Researcher: What is the target, and where does the binder sit?

Modeller: It is MnmD, a tRNA methyltransferase from a Flavobacteriales bacterium. The site is mostly helical, with hydrophobic patches among acidic side chains. Every structure and outcome here comes from computer prediction, with nothing measured in a lab.

Researcher: The target sequence is MKKVADQEWRIEPSADGSPTLYSHHFKSHFHSIHGAIQESEHVFIEHCLQRIGHREITLIEIGFGTGLNALLSLIFAMDNGIHTTYHTYEAFPLPEAIYSQLDYCRLLDCEDLKSSFIQMHASSWDAPLTIGDHLTLVKHQEDFLQADFPEGVHGVYFDAFGPGTQPELWNEEMFERLYGVMEKGAVLSTYSSKGDVRRAMQSVGFEVEKVPGPPGKREMLVAFR

The starting binder, an 81-residue miniprotein, is MLMELNEESMEYGKILAENGLGFMFKRYAKKFEKAYKRYIENGKTEKDRKQLLRLLELMLRELFFYFGDVDELIEKWEKMQ

How do they meet?

Modeller: On binder helix 2, F23 lies against target I45, I75 and F76, while R27 and K31 pair with target D79 and D109. Binder helix 3 reaches target H34, Q38 and P215. Each variant is compared with the parent, the best design so far.

Researcher: What do K31->I and F65->W do together?

Modeller: The modelled interaction gets much weaker, with no reliable pose. Isoleucine cannot keep lysine's salt bridge to target D109, and tryptophan may crowd the spot where F65 meets target Q38 and P215. Either swap could be responsible.

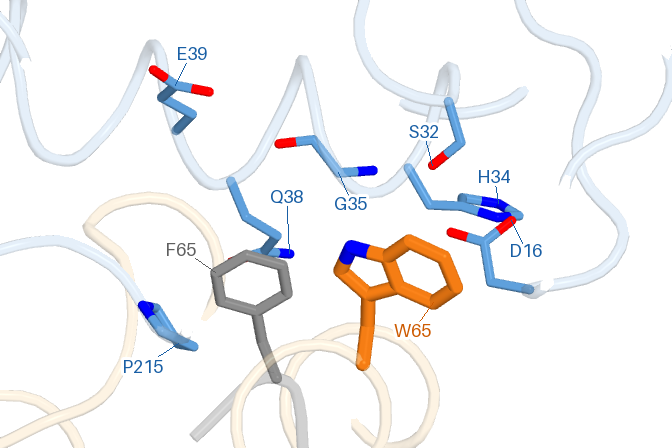
F65->W laid onto the parent's pose near target Q38 and P215, with the old side chain gray, the new one orange and target residues blue. These views use one predicted model apiece and draw its polar contacts as dashes; some don't hold up in repeat predictions, and the text doesn't count them.

Researcher: And F23->Y?

Modeller: The predicted effect is negative, and the binder's placement becomes uncertain. F23 sits against target I45, I75 and F76. Tyrosine adds only a hydroxyl, which may be costly to bury among those hydrophobic side chains.

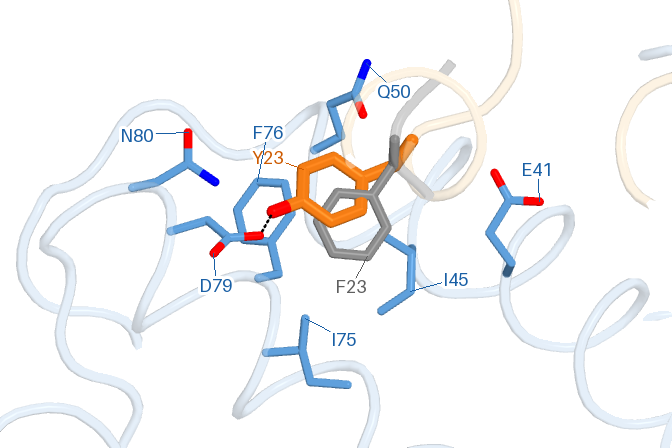
F23->Y with target I45, I75 and F76.

Researcher: What about Q51->R, on helix 3?

Modeller: The modelled interaction gets stronger. Glutamine only grazes target D109, whereas the longer, positively charged arginine forms a salt bridge with it, the likely source of the gain. This variant becomes the parent.

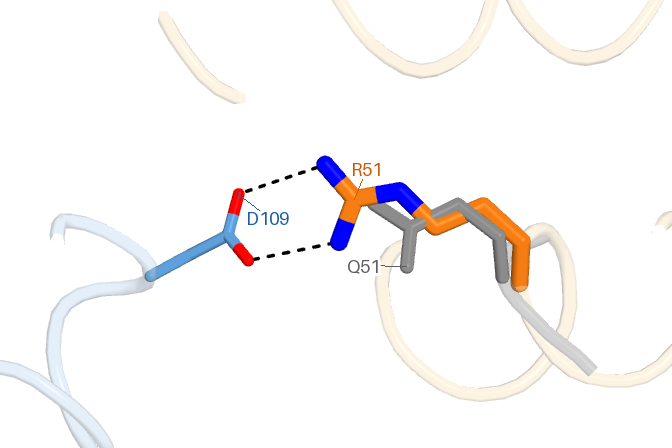
Q51->R with target D109.

Researcher: How does F65->H fare?

Modeller: The predicted effect is neutral. F65 touches target Q38, H42, P214 and P215, and histidine keeps only Q38. The pose shifts, and binder R61 stops packing against target H34. The contacts don't explain why these losses cost so little. The parent stays.

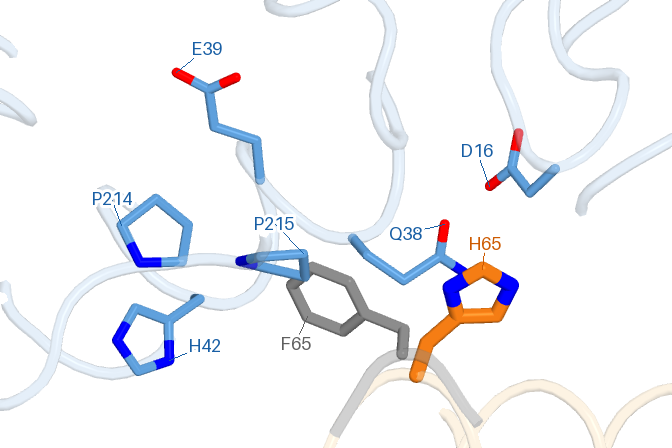
F65->H with target Q38, H42, P214 and P215.

Researcher: Suppose F23->H comes with F65->Q?

Modeller: That makes the modelled interaction much weaker. In a shifted pose, H23 hydrogen-bonds to target D79 and keeps F76, but leaves I45 and I75. Binder Q65 retains only target Q38. Histidine at 65 tolerates a similar loss, so suspicion falls on position 23, though neither swap is isolated.

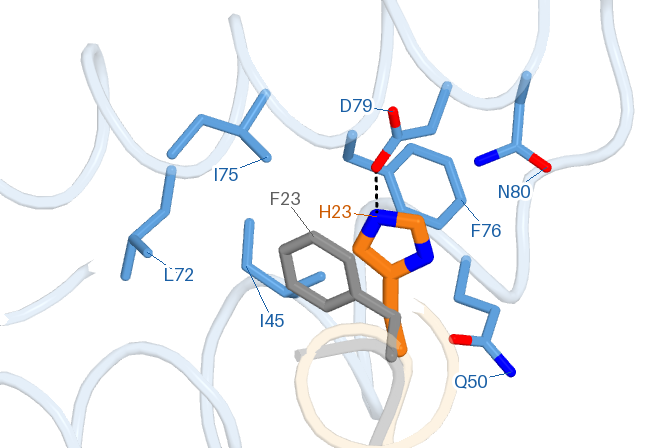
F23->H with target I45, I75, F76 and D79.

Researcher: And F23->Y with R27->I?

Modeller: The predicted effect is strongly negative, and no dependable pose emerges. The tyrosine is already unfavorable alone. Isoleucine also removes the charge that pairs binder R27 with target D79, which plausibly adds to the cost.

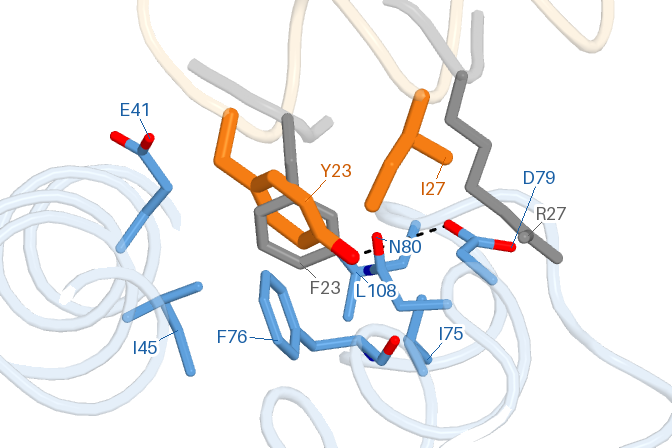
F23->Y and R27->I with target I75, F76 and D79.

Researcher: What happens with G22->H and R61->T?

Modeller: The modelled interaction is about unchanged, so the parent stays. As the pose shifts, binder H22 gains hydrogen bonds to target E41 and E46, where glycine has no steady contact. Binder T61 still touches target H34 but lacks arginine's hydrogen bond. Gain and loss may cancel.

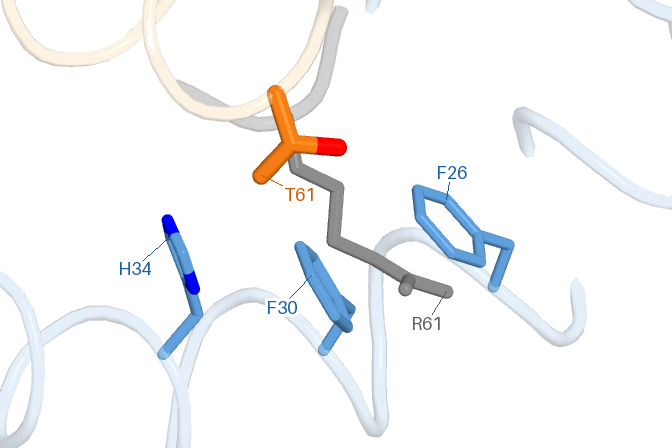
R61->T, with the parent laid onto the new pose, near target F26, F30 and H34.

Researcher: How about M24->F, R61->Y, M80->L and Q81->V together?

Modeller: Their predicted effect is positive, and this becomes the parent. Binder F24 keeps target E41 and L72, trading L108 for I45 and I75, a hydrophobic setting that suits a ring. Binder Y61 rests on target H34 without arginine's hydrogen bond, and positions 80 and 81 make no steady contact. The pose shifts, adding hydrogen bonds from binder F23's backbone to target E46 and from binder R27 to target L108's backbone. No single swap can take the credit.

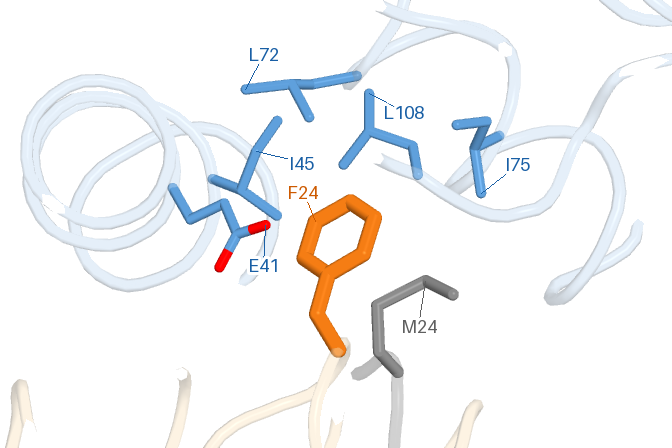
M24->F with target E41, I45, L72, I75 and L108.

Researcher: What of Y28->W, E57->P, L60->I and Y61->L?

Modeller: The modelled interaction weakens sharply, leaving no trustworthy pose. The swaps replace binder Y28, which hydrogen-bonds to target L108's backbone, and binder Y61, which lies on target H34. Positions 57 and 60 have no steady contact in the parent, but proline could disrupt helix 3. The causes can't be separated.

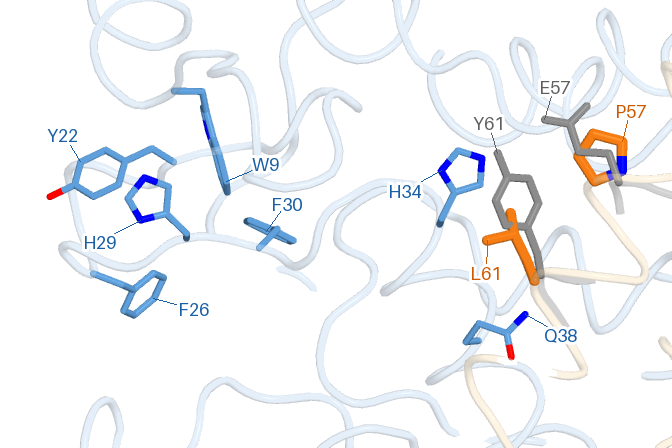
Y61->L and E57->P with target F26, F30 and H34.

Researcher: And G22->K, Y28->R, L58->N and E78->T?

Modeller: A large negative effect is predicted. Binder R28 gives up tyrosine's packing and hydrogen bond at target L108 for a salt bridge to E41. Binder N58 leaves target D109 for L107's backbone, while K22 and T78 add no firm contact. The pose shifts, and binder R27 and R54 each lose a hydrogen bond to the target's backbone. The new polar contacts apparently fail to compensate.

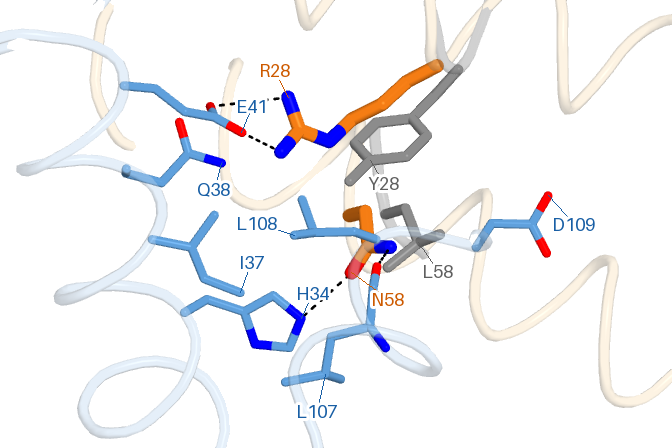
Y28->R and L58->N with target E41, L107, L108 and D109.

Researcher: What comes of F24->L with F65->V?

Modeller: The modelled interaction gets weaker. Binder L24 loses target I45 and I75, though it gains L108 and a backbone hydrogen bond to E41. Where binder F65 spans target F30, Q38, E39, H42 and P214, valine reaches just Q38 and P215. Both side chains remain hydrophobic, so lost reach may matter, as may the shift in pose.

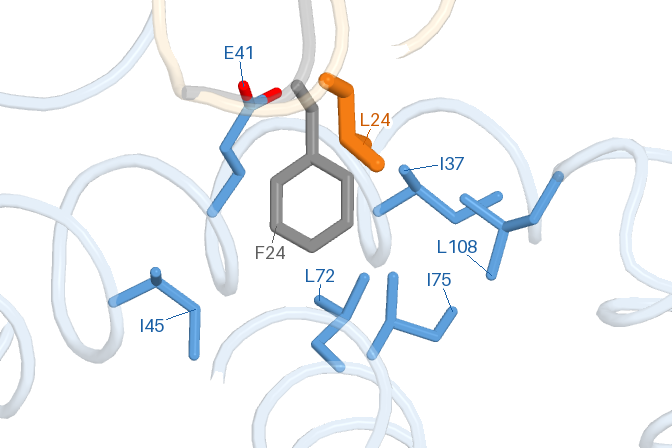
F24->L with target E41, I45, L72, I75 and L108.

Researcher: What about S9->M and E62->T?

Modeller: The modelled interaction gets much stronger, making this the parent. Binder E62 sits close to target E41, two negative charges together. Threonine removes that pairing yet keeps the hydrogen bond to target Q38. In the shifted pose, binder L21 and G22 engage target E46, and binder R54 bonds to target L107's backbone. Relief of repulsion is a plausible reason, since position 9 makes no steady contact, but the swaps aren't tested apart.

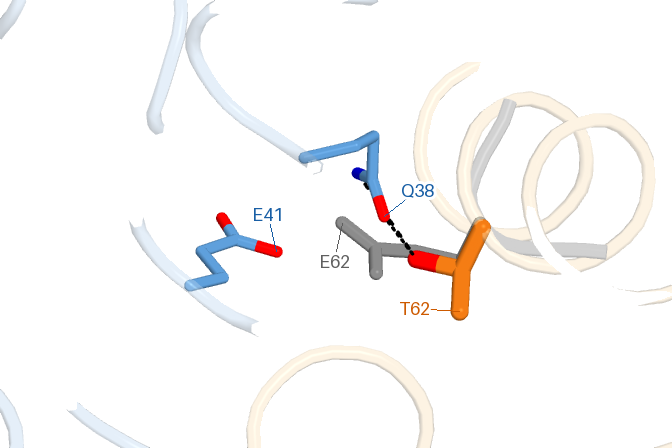
E62->T with target Q38 and E41.

Researcher: And F24->M, restoring the starting residue?

Modeller: Little change is predicted, and the parent stays. Methionine keeps target E41 and I75, exchanges I45 and L72 for L108, and adds a backbone hydrogen bond to E41. A flexible hydrophobic chain seems to serve as well as the ring, which cautions against crediting M24->F for the earlier gain.

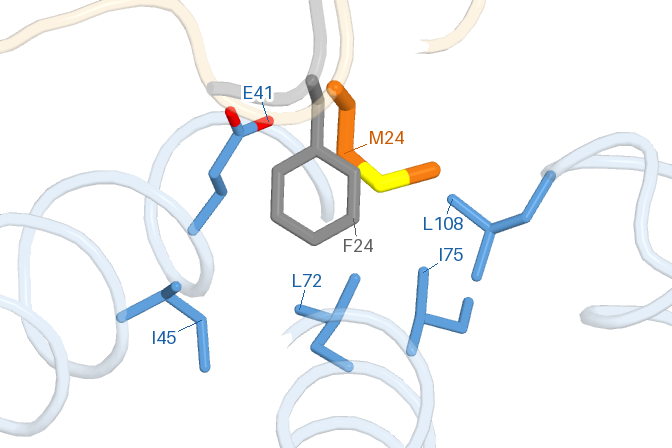
F24->M with target E41, I45, L72, I75 and L108.

Researcher: How do G20->A and Y61->N turn out?

Modeller: Their predicted effect is strongly negative. In this parent, binder Y61 lies against target F26, F30 and H34, an aromatic cluster, whereas asparagine only brushes H34 and Q38. Binder A20 loses glycine's faint contacts, the pose shifts, and neighboring L21 and G22 let go of target E46. Either lost ring packing or a stiffer binder loop could explain it.

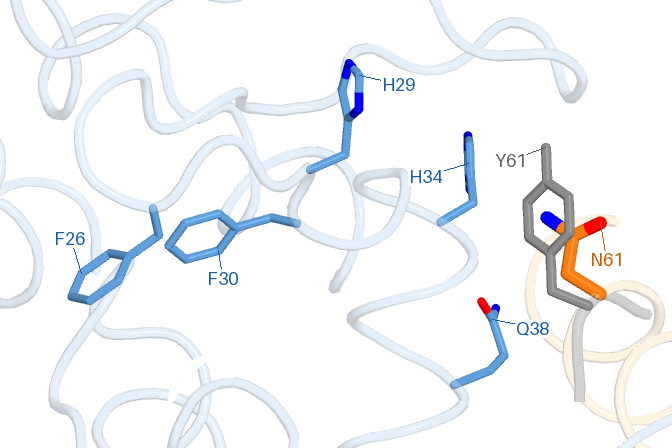
Y61->N with target F26, F30, H34 and Q38.

Researcher: What about L21->Q and L58->F?

Modeller: The modelled interaction ends up much weaker. Binder Q21 loses leucine's contact with target E46, and binder G22's hydrogen bond there goes too. Binder F58 packs against target I37, E41 and L108, where leucine makes only glancing contacts, but binder R54 loses its bonds to the backbone of target R106 and L107. The added packing may come at its neighbors' expense.

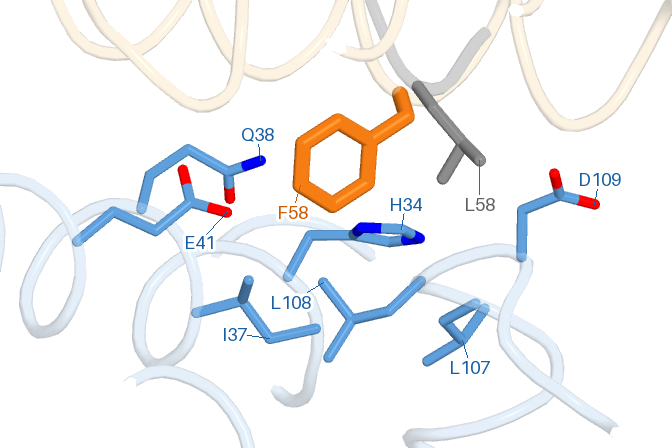
L58->F with target I37, E41, L107 and L108.

Researcher: And F67->Q?

Modeller: The predicted effect is large and negative. Binder F67 merely skims target P215 and glutamine makes no steady contact, so direct contacts explain little. Yet the pose shifts, binder L21 and G22 lose target E46, and binder R27 loses its bond to target L108. The ring may support the binder's own fold.

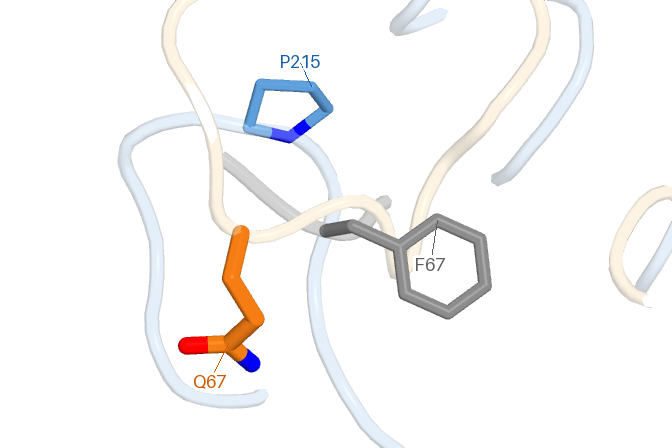
F67->Q with target P215.

Researcher: What do Y28->F and R54->K do?

Modeller: They leave the modelled interaction about the same, so the parent stays. Binder F28 still packs on target L108 without the hydroxyl's hydrogen bond. Binder K54 trades arginine's bonds to the backbone of target R106 and L107 for a salt bridge to D109, and is no longer close to R106's positive charge. Those changes may balance.

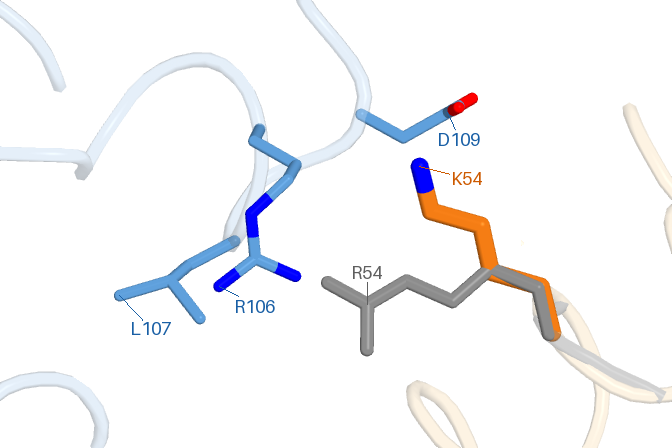
R54->K with target R106, L107 and D109.

Researcher: And F24->M with R54->K?

Modeller: The predicted effect is neutral, and neither swap is kept. Binder M24 again touches target E41, I75 and L108, and binder K54 pairs with target D109. Since F24->M alone is also neutral, lysine appears to be a fair substitute at 54.

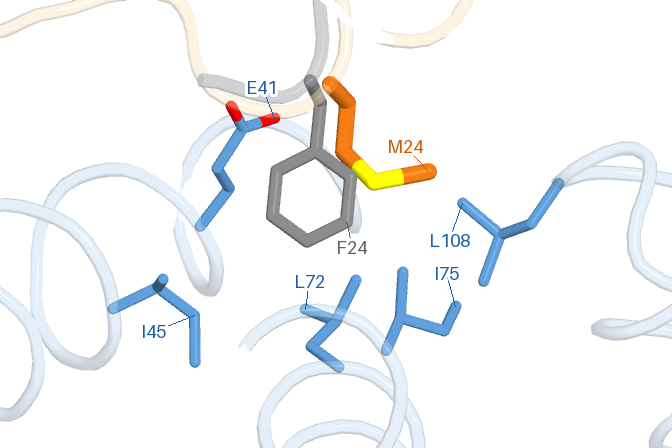
F24->M with target E41, I75 and L108.

Researcher: Which design is best overall?

Modeller: The one carrying S9->M, M24->F, Q51->R, R61->Y, E62->T, M80->L and Q81->V. Its modelled interaction is much stronger than the start's, and its interface is predicted with confidence.

Its sequence is MLMELNEEMMEYGKILAENGLGFFFKRYAKKFEKAYKRYIENGKTEKDRKRLLRLLELMLYTLFFYFGDVDELIEKWEKLV

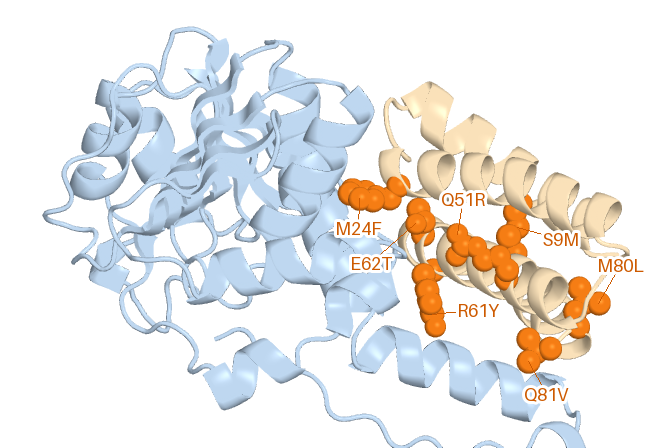
The final complex, with the target pale blue, the binder pale orange and side chains that differ from the start as orange spheres.

Researcher: So what does this target want from a binder?

Modeller: The predictions favor hydrophobic packing bordered by positive charges. On binder helix 2, that means phenylalanine at 23 by target F76, phenylalanine or methionine at 24 by target I75, and an aromatic ring at 28 on target L108. Binder R27 pairs with target D79, and binder K31 and R51 with target D109, R51 being the one gain traced to a single swap. Binder position 54 takes arginine or lysine.

On helix 3, the favored design has Y61 against the target's aromatic cluster, neutral T62 bonding to target Q38, and F65 beside target H42, although histidine at 65 is tolerated in an earlier parent. The binder's loop at 21 and 22 holds target E46, and its helix 4 lies along target P19, Y22, S23 and F26, contacts that no swap tests alone.

The predictions argue against tyrosine at binder position 23 and glutamine at 67. Less certainly, because the swaps come in groups, they disfavor an acidic residue at 62, removing the charge at 27 or 31, and adding new contacts at the cost of established ones.